The target is HbmJ, a methoxymalonate biosynthesis protein from actinomycetes. The binder is an antibody Fv with a heavy chain (HC) and a light chain (LC).

Target sequence: MTIEQETGEAVATPAGIEEQLVSYLEERTKARVTPDQDLFRSGVVSSMFAMELIVYLEKEYQVSIAGGDLKLDNFRSVAAMTSLLLRLRGSSDAVGDA

Starting Fv: VH: QVQLVQSGAEVKKPGASVKVSCKASGYTFTNYIIHWVRQAPGQGLEWVGWIILYDGRTFYAQKFRGRVTMTRDTSISTAYMELSRLRSDDTAVYYCARDPQEGFLVANYFDPWGRGTLVTVSS VL: QAVLTQPPSVSGAPGQRVTISCTGSSSNIGAGSDVHWYQQLPGTAPKLLIYENNELPSGVPDRFSGSKSGTSASLAITGLQAEDEADYYCQSFDGSNWGPVFGGGTQLTVL

Predicted complex (target, then binder):
């Protein structure tokens, strides 16, 4: 962190996003979380908690999660959410620059 | 018991619109997502779109964008699908079906199904 | 026109085993998307038969089973009974269409 003052850019990397999401989920659920773990089948994330999770992701990463992106598979793991967030930020950047 | 009760059969002329209703019972209506799927006579199944019943957000198959509108009335636990500018190849049974995933996330499979509403478009 | 390919018909005698194939592509089953199966008895709405590749809803007998490998899925029915005569549809999610996609359906005849 001392080599980087803009936490937004550090968090934008796949590893940075995964670390932040693991931290968030472990704090909120009090369960151990790994990036590839199925969060719904394991019971770490309930369907109702997922509403809070979506709001957290939108606010924290300044993205909009709508339409086809509300597919359950995009939220099954920290790795899946990381891939979703990277795609949404890239798509948002492309629209804003084009 | 979880049930989806649909409105009755409709006969329409080309260029008209139709609005099909789907009333849910036996579960908390706003906790789930409703899909619409159609089946032309003697044909297979075709997904039309979904609506998140909690807040009304929708997502439509590309083929129907611009012609379909999905709405709901939470006070009577009823979802609606309206299809405009009808043509003869819109003749089909229109099913509502519940996405079994609770909340805002879409599992993209269907249980249960309504019994269907036949819409016939003929000149 | 169906995104997923199924044989148009299959047949079997009572007590036999039949299978119904469902072939997709890299944009759906090959991308890891789950496969679901529906039974449609004549004149009725579809009914969920198998979900998430191989899971049975409550009330569906275990002589129905599903599997998925590569870009394809299969529904197996053992101990075939007359009431199994129906249309069967596979269904998955397709990333190119951004939504649910179905097979063309398979008519099962019990001889």
């Amino acid at each position: 962190m001392t080599i980087e003052q803009e936490t937004g850019e550090a968090v934008a990397t796949p590893a940075g996003i995964e670390e932040q999401l693991v931290s968030y989920l472990e704090e909120r659920t009090k369960a151990r979380v790994t990036p590839d773990q199925d969060l719904f089948r394991s019971g770490v994330v309930s369907s109702m908690f997922a509403m809070e999770l979506i709001v957290y992701l939108e606010k924290e990463y300044q993205v909009s999660i709508a339409g086809g992106d509300l597919k359950l598979d995009n939220f099954r793991s920290v790795a899946a959410m990381t891939s979703l967030l990277l795609r949404l930020r890239g798509s948002s950047d492309a629209v804003g620059d084009a | 018991q979880v049930q989806l009760v649909q409105s009755g059969a409709e006969v329409k002329k080309p260029g008209a619109s139709v609005k099909v209703s789907c009333k849910a019972s036996g579960y908390t209506f706003t906790n789930y997502i409703i899909h619409w799927v159609r089946q032309a006579p003697g044909q297979g199944l075709e997904w039309v779109g979904w609506i998140i019943l909690y807040d009304g957000r929708t997502f439509y198959a590309q083929k129907f964008r611009g012609r379909v509108t999905m709405t709901r009335d939470t006070s009577i636990s009823t979802a609606y699908m309206e299809l405009s500018r009808l043509r003869s190849d819109d003749t089909a049974v229109y099913y509502c079906a519940r996405d079994p995933q609770e909340g805002f996330l879409v599992a993209n499979y269907f249980d249960p199904w309504g019994r269907g509403t036949l819409v016939t478009v003929s000149s | 026109q169906a995104v997923l390919t199924q044989p148009p018909s299959v047949s079997g005698a009572p007590g036999q085993r039949v299978t119904i194939s469902c072939t997709g592509s890299s944009s759906n089953i090959g991308a890891g998307s789950d496969v679901h199966w529906y039974q449609q008895l004549p004149g009725t709405a579809p009914k969920l038969l198998i979900y998430e590749n191989n899971e049975l809803p409550s009330g569906v007998p275990d002589r129905f089973s599903g599997s998925k490998s590569g870009t394809s899925a299969s529904l197996a029915i053992t101990g075939l009974q007359a009431e199994d005569e129906a249309d069967y549809y596979c269904q998955s999610f397709d990333g190119s269409n951004w939504g649910p996609v179905f097979g063309g359906g398979t008519q099962l005849t019990v001889l």

Numbering runs sequentially along each chain, and residues without an HC or LC label belong to the target. The site is largely helical. It combines a hydrophobic surface (F40, M51, I54, L70, L72 and F75), the glycine pair G67 and G68, and polar residues including R41, S47, D69, K71, D73 and R76.

Each step alters the template, meaning the best design so far. All structures and effects on binding are a prediction model's estimates, presumably reasonable but not measured.

## Step 1: HC 105

HC L105->F, in CDR-H3, is predicted to impair binding. The leucine rests against F40, I54, L72 and F75, whereas the phenylalanine variant cannot be placed reliably. A rigid ring may fit this hydrophobic patch poorly. The starting design remains the template.

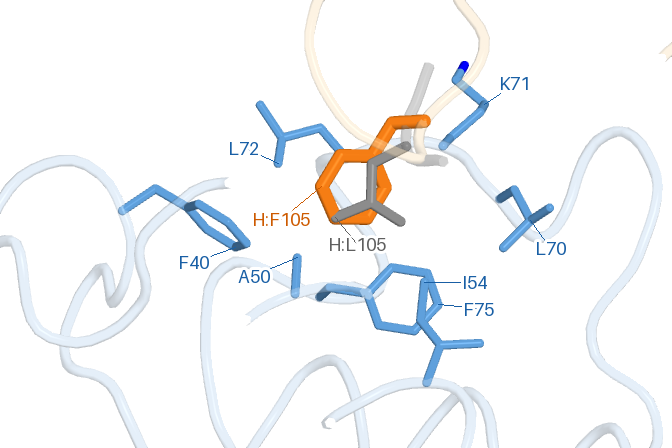
HC L105->F is shown with the old side chain in gray, the new one in orange and target residues, including F40, I54, L72 and F75, in blue. The close-ups each come from a single predicted structure, whose polar contacts are dashed; the text goes by what most predictions agree on, which may be fewer bonds.

## Step 2: HC 54 and 104

With HC Y54->I/HC F104->V, the Fv is far more likely to bind, by the model. In CDR-H2, the tyrosine has no steady contact, while isoleucine grazes M51. In CDR-H3, valine keeps the phenylalanine's contact with M51 but gives up target I54.

Elsewhere, LC F93 gains packing against G68, and LC W98 meets G67 and hydrogen bonds to D69. Smaller side chains near M51 may let the light chain settle closer, although neither substitution can be credited alone. Both enter the template.

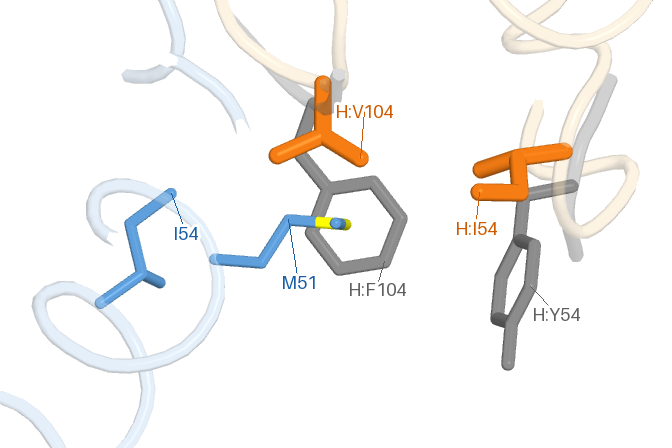
HC Y54->I/HC F104->V is shown beside target M51 and I54.

## Step 3: HC 105 and 106

HC L105->V/HC V106->Q is predicted to be tolerated, with essentially no change. HC V105 retains L72 and F75 but no longer reaches F40, I54 or L70. HC Q106 still packs against L70 and keeps the backbone hydrogen bonds to L70 and L72, which use no side-chain atoms. HC F59 loses G68, and LC W98 loses its bond to D69. The contacts do not explain why these losses cost so little. The template is unchanged.

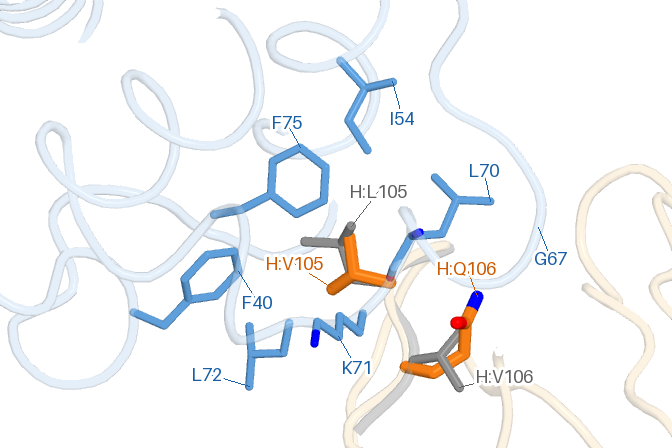
HC L105->V/HC V106->Q appears with target F40, I54, L70, L72 and F75.

## Step 4: HC 59 and LC 93

HC F59->M/LC F93->D is expected to reduce affinity and is set aside. In CDR-H2, methionine covers G67 and G68 as phenylalanine does. In CDR-L3, however, a ring lying against G68 and K71 gives way to a negative charge near D73, and LC W98 loses G67 and D69. Lost packing and charge repulsion are plausible causes, though the two substitutions are not separated.

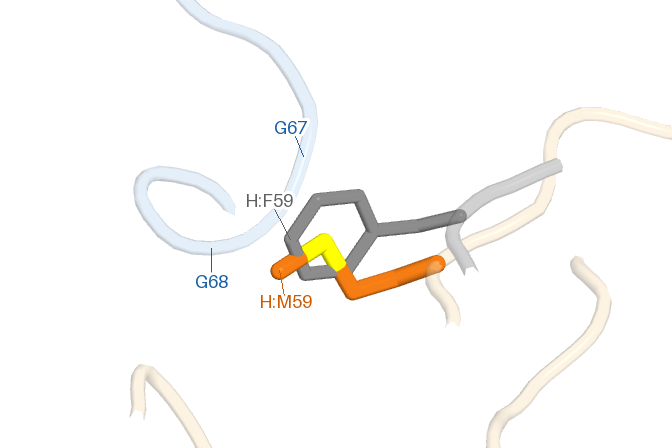
HC F59->M is shown next to target G67 and G68.

## Step 5: HC 59 and LC 34

The pair HC F59->K/LC D34->M is predicted to be highly damaging. Lysine only brushes G68, where the ring covers both glycines, and LC W98 loses G67 and its bond to D69. In CDR-L1, methionine removes a like charge near D73 and packs against R76. That apparent benefit may be outweighed by poorer cover of the glycines, whose exposed backbone suits a nonpolar partner. Neither substitution is kept.

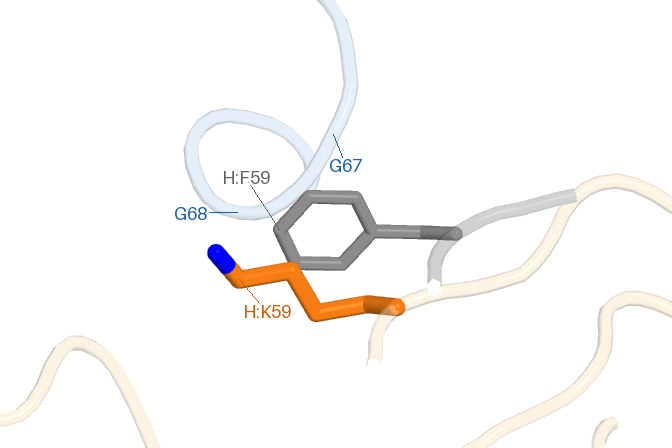
HC F59->K is drawn with target G67 and G68.

## Step 6: HC 106

HC V106->F is predicted to improve binding. Phenylalanine preserves the valine's packing against L70 and both backbone hydrogen bonds, and adds contacts with G68 and K71. The ring appears to cover more surface without disturbing the main-chain pairing. It joins the template.

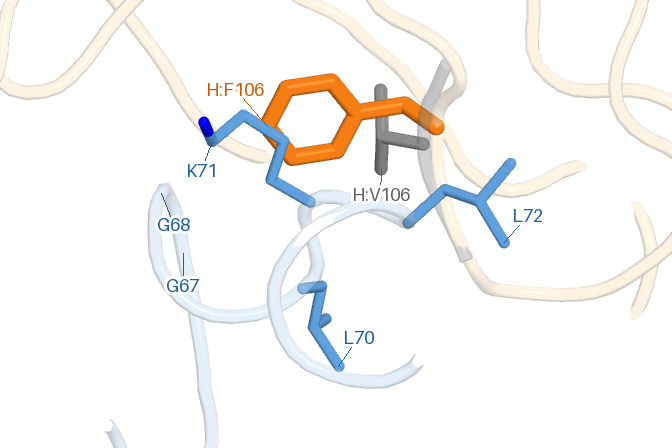
HC V106->F is shown among target G68, L70, K71 and L72.

## Step 7: HC 104

HC V104->S makes the Fv far less likely to bind, by the model. Valine lies against M51, but with serine no dependable arrangement of the complex emerges. A small hydroxyl side chain is probably a poor partner for the nonpolar methionine. Valine stays.

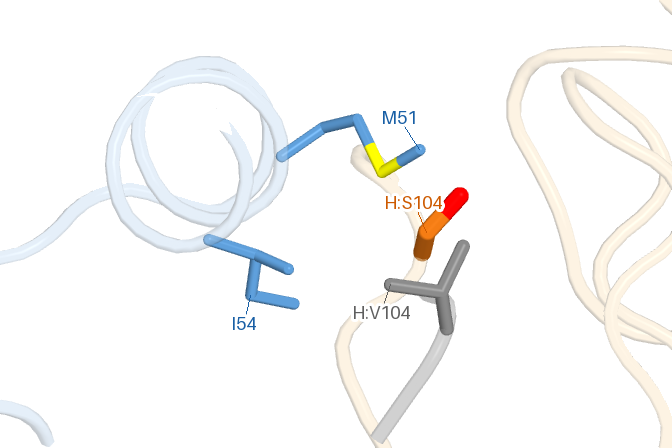
HC V104->S appears beside target M51 and I54.

## Step 8: HC 106

HC F106->I is expected to reduce affinity sharply. Isoleucine keeps both backbone bonds and the L70 packing but loses G68 and K71. HC F59 also loses G68, and LC W98 its bond to D69. Hydrophobicity alone seems unable to replace the reach of the ring, which is retained.

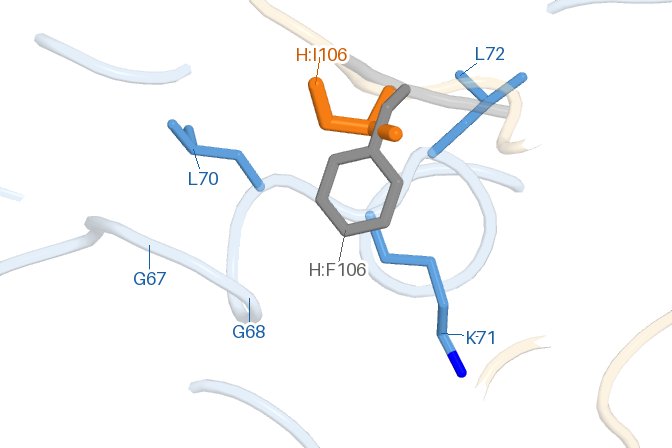
HC F106->I is drawn with target G68, L70, K71 and L72.

## Step 9: HC 50

For HC W50->L, in CDR-H2, the prediction is severely impaired binding. Tryptophan spans G67 and L70, while the leucine variant has no reliable modelled position. The broad indole probably fills space that leucine cannot, and the template keeps it.

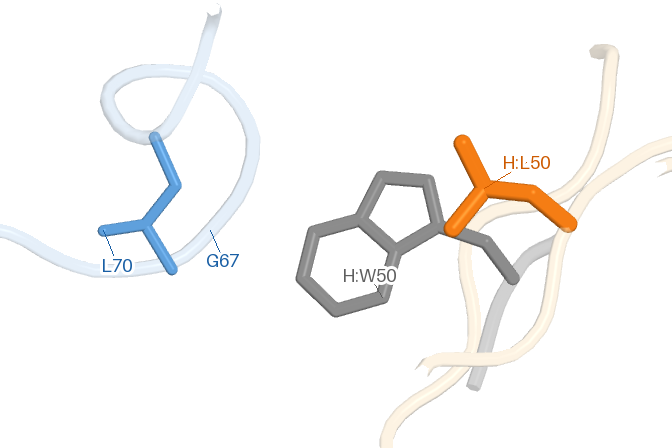
HC W50->L is shown against target G67 and L70.

## Step 10: HC 104 and LC 98

HC V104->L/LC W98->S is predicted to be damaging. Leucine holds M51 and adds target I54. In CDR-L3, the tryptophan covers G67, G68 and D69 and hydrogen bonds to D69, whereas serine scarcely reaches G68. Losing this aromatic cover may outweigh the added contact, but the effects are not isolated. The pair is dropped.

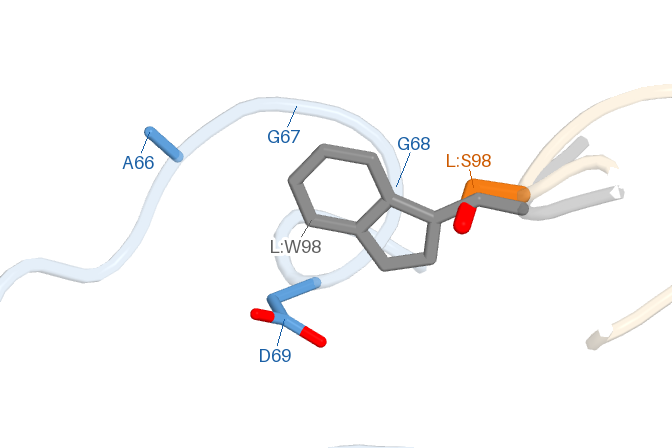
LC W98->S appears alongside target A66, G67, G68 and D69.

## Step 11: HC 102 and 106

With HC E102->N/HC F106->I, binding is far less likely, by the model. In the template, the glutamate just touches S47 and the ring contacts G68, L70 and K71. The variant's placement is too uncertain to assign contacts. Since HC F106->I alone carries a large predicted penalty, little can be inferred about asparagine. The template stands.

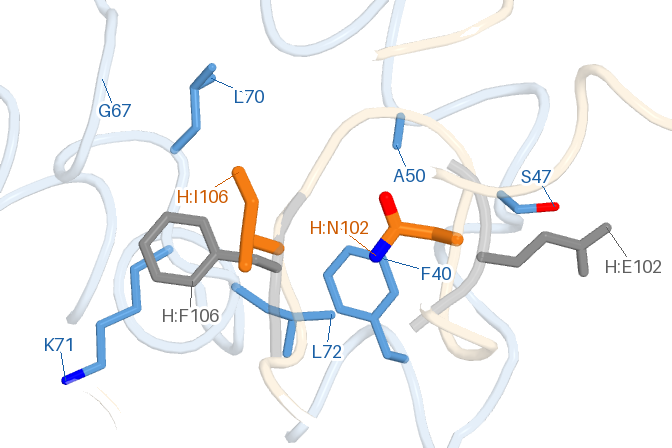
HC E102->N/HC F106->I is shown with target S47, L70, K71 and L72.

## Step 12: HC 106

HC F106->P is predicted to impair binding and is not adopted. Proline has no amide hydrogen, consistent with the loss of the backbone bond to L70 while that to L72 survives. It also loses G68 but still packs against L70 and K71. New contacts, from HC I54 to M51 and HC L105 to K71, may help explain why the penalty is milder than with isoleucine.

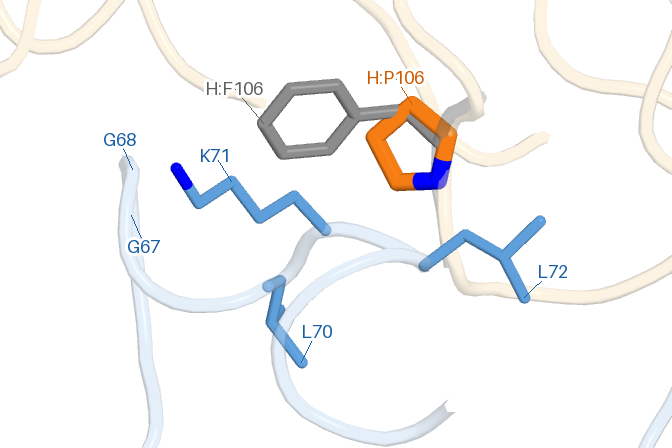
HC F106->P is drawn among target G68, L70, K71 and L72.

## Step 13: HC 105

HC L105->I is expected to reduce affinity. Isoleucine keeps target I54, L72 and F75 but loses F40 and L70. The two side chains are isomers, so branching may matter. Yet valine, also beta-branched, is tolerated alongside HC Q106 in step 3, suggesting that the cost depends on the neighbouring residue. Leucine remains.

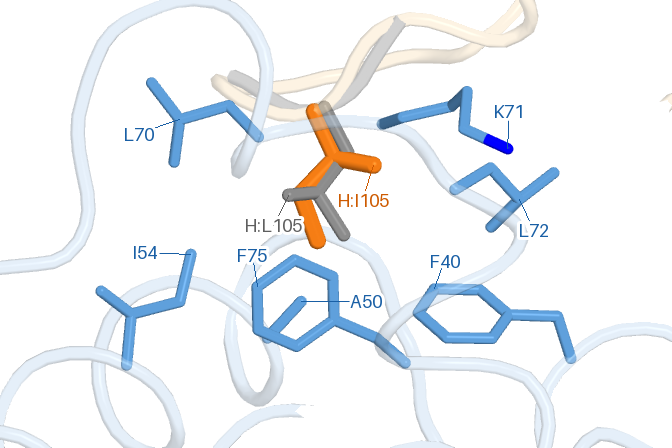
HC L105->I is shown with target F40, I54, L70, L72 and F75.

## Step 14: HC 106 and LC 93

HC F106->G/LC F93->R is predicted to be strongly damaging and is discarded. It removes two rings that both lie against G68 and K71, and the model finds no convincing complex. Glycine may loosen the hydrogen-bonded backbone, and arginine may repel K71, but their shares are unknown.

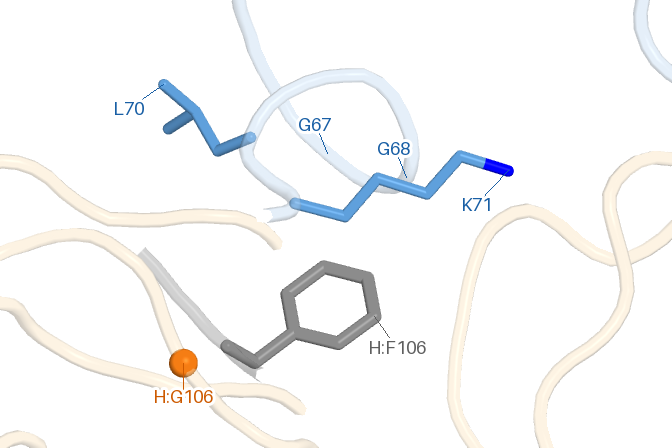
HC F106->G appears with target G67, G68, L70 and K71.

## Step 15: LC 95

LC G95->D, in CDR-L3, is expected to enhance affinity. Neither residue makes a steady contact with the target, and LC W98 loses its hydrogen bond to D69, so the contacts do not explain the gain. An effect on loop shape is possible. The aspartate is carried into the template.

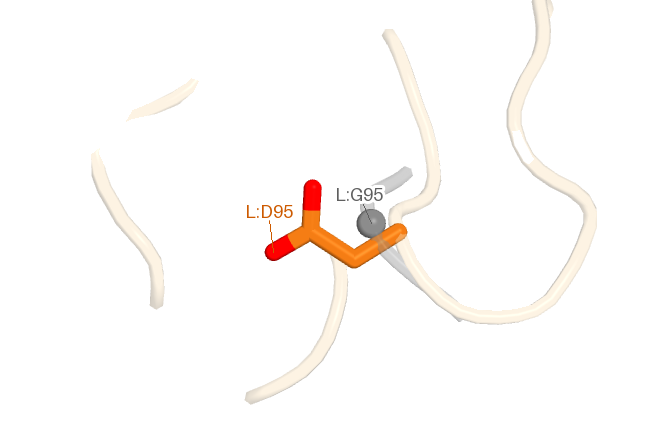
LC G95->D is shown with no target residue near enough to draw.

## Step 16: HC 103 and 105

HC G103->E/HC L105->I leaves the Fv much less likely to bind, by the model. The template's glycine grazes S47 and its leucine sits in the hydrophobic patch, but the variant cannot be positioned with confidence. Isoleucine alone has a smaller predicted cost on the previous template, so glutamate may add crowding or loop strain. Neither is kept.

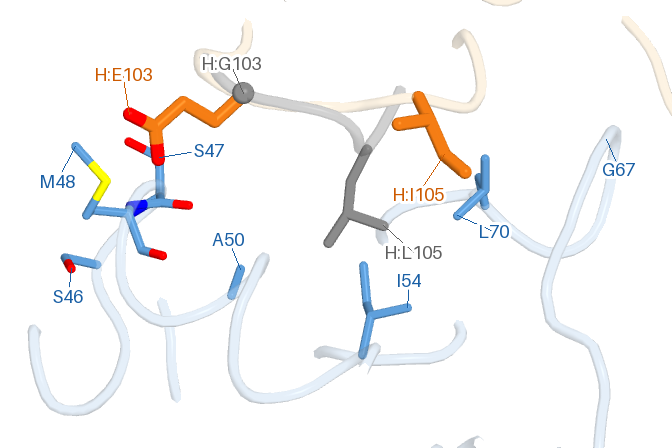
HC G103->E/HC L105->I is laid onto the template's pose near target S46, S47, M48, I54 and L70.

## Step 17: LC 93

LC F93->S is predicted to impair binding greatly. The ring packs against G68 and K71, whereas serine only skims K71. HC W50 also loses L70 and LC W98 loses G67, suggesting that the phenylalanine supports the other aromatic contacts. It stays in the template.

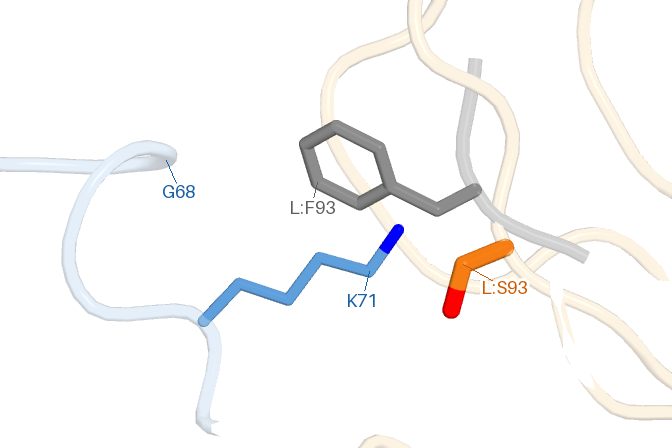
LC F93->S is drawn beside target G68 and K71.

## Step 18: HC 57 and 102

HC R57->K/HC E102->D is expected to reduce affinity substantially. The CDR-H2 arginine makes only glancing contact with L70, as the glutamate does with S47, and the variant yields no trustworthy pose. Both charges are conserved, and such light contacts do not account for so large an effect. The template is retained.

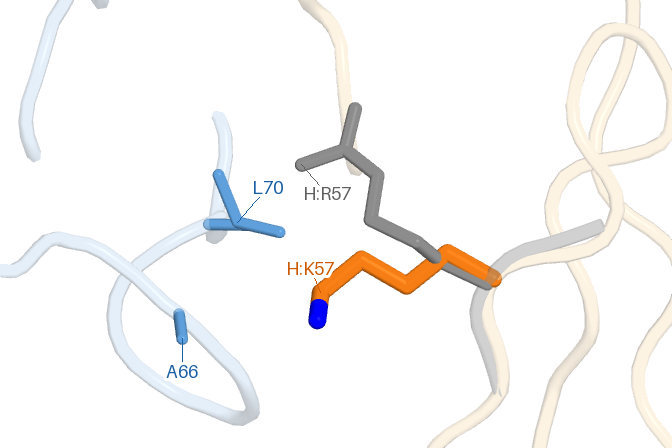
HC R57->K is laid onto the template's pose beside target A66 and L70.

## The resulting design

The best design of the series carries HC Y54->I/HC F104->V/HC V106->F/LC G95->D. By the model, it is far more likely to bind than the starting Fv, and its interface is predicted with confidence.

Final Fv: VH: QVQLVQSGAEVKKPGASVKVSCKASGYTFTNYIIHWVRQAPGQGLEWVGWIILIDGRTFYAQKFRGRVTMTRDTSISTAYMELSRLRSDDTAVYYCARDPQEGVLFANYFDPWGRGTLVTVSS VL: QAVLTQPPSVSGAPGQRVTISCTGSSSNIGAGSDVHWYQQLPGTAPKLLIYENNELPSGVPDRFSGSKSGTSASLAITGLQAEDEADYYCQSFDDSNWGPVFGGGTQLTVL

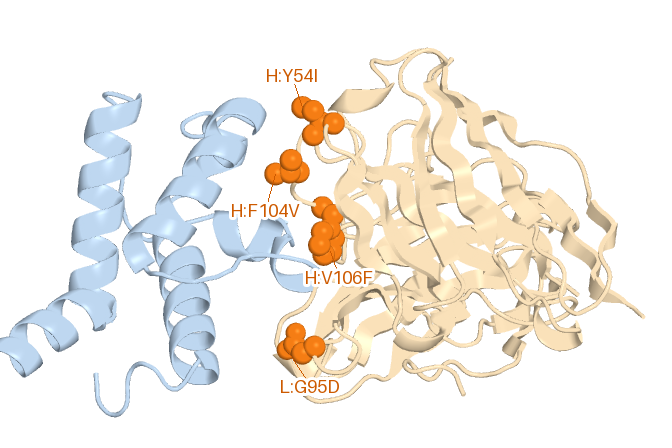
The final complex is shown with the target in pale blue, the binder in pale orange and the side chains that differ from the start as orange spheres.

The predictions favor a CDR-H3 that combines hydrophobic packing with backbone pairing. Leucine at HC 105 reaches F40, I54, L70, L72 and F75. Phenylalanine at HC 106 covers G68, L70 and K71 while its backbone bonds to L70 and L72. Beside M51, the aliphatic pair HC I54 and HC V104 is preferred to the aromatic pair.

Along the target stretch from A66 to K71, the predictions favor broad rings: HC W50, HC F59, LC F93 and LC W98, with single substitutions supporting HC W50 and LC F93 most directly. Aspartate is favored over glycine at LC 95 despite making no steady contact. LC E52 forms salt bridges with R41 and R76, and HC Q101 packs against L72, though neither is varied.

The changes to avoid, by the model, are shrinking these rings, placing serine against M51, and putting phenylalanine or isoleucine at HC 105. New charges at HC 59, HC 103 and LC 93 are also disfavored, although each is tested only alongside another substitution.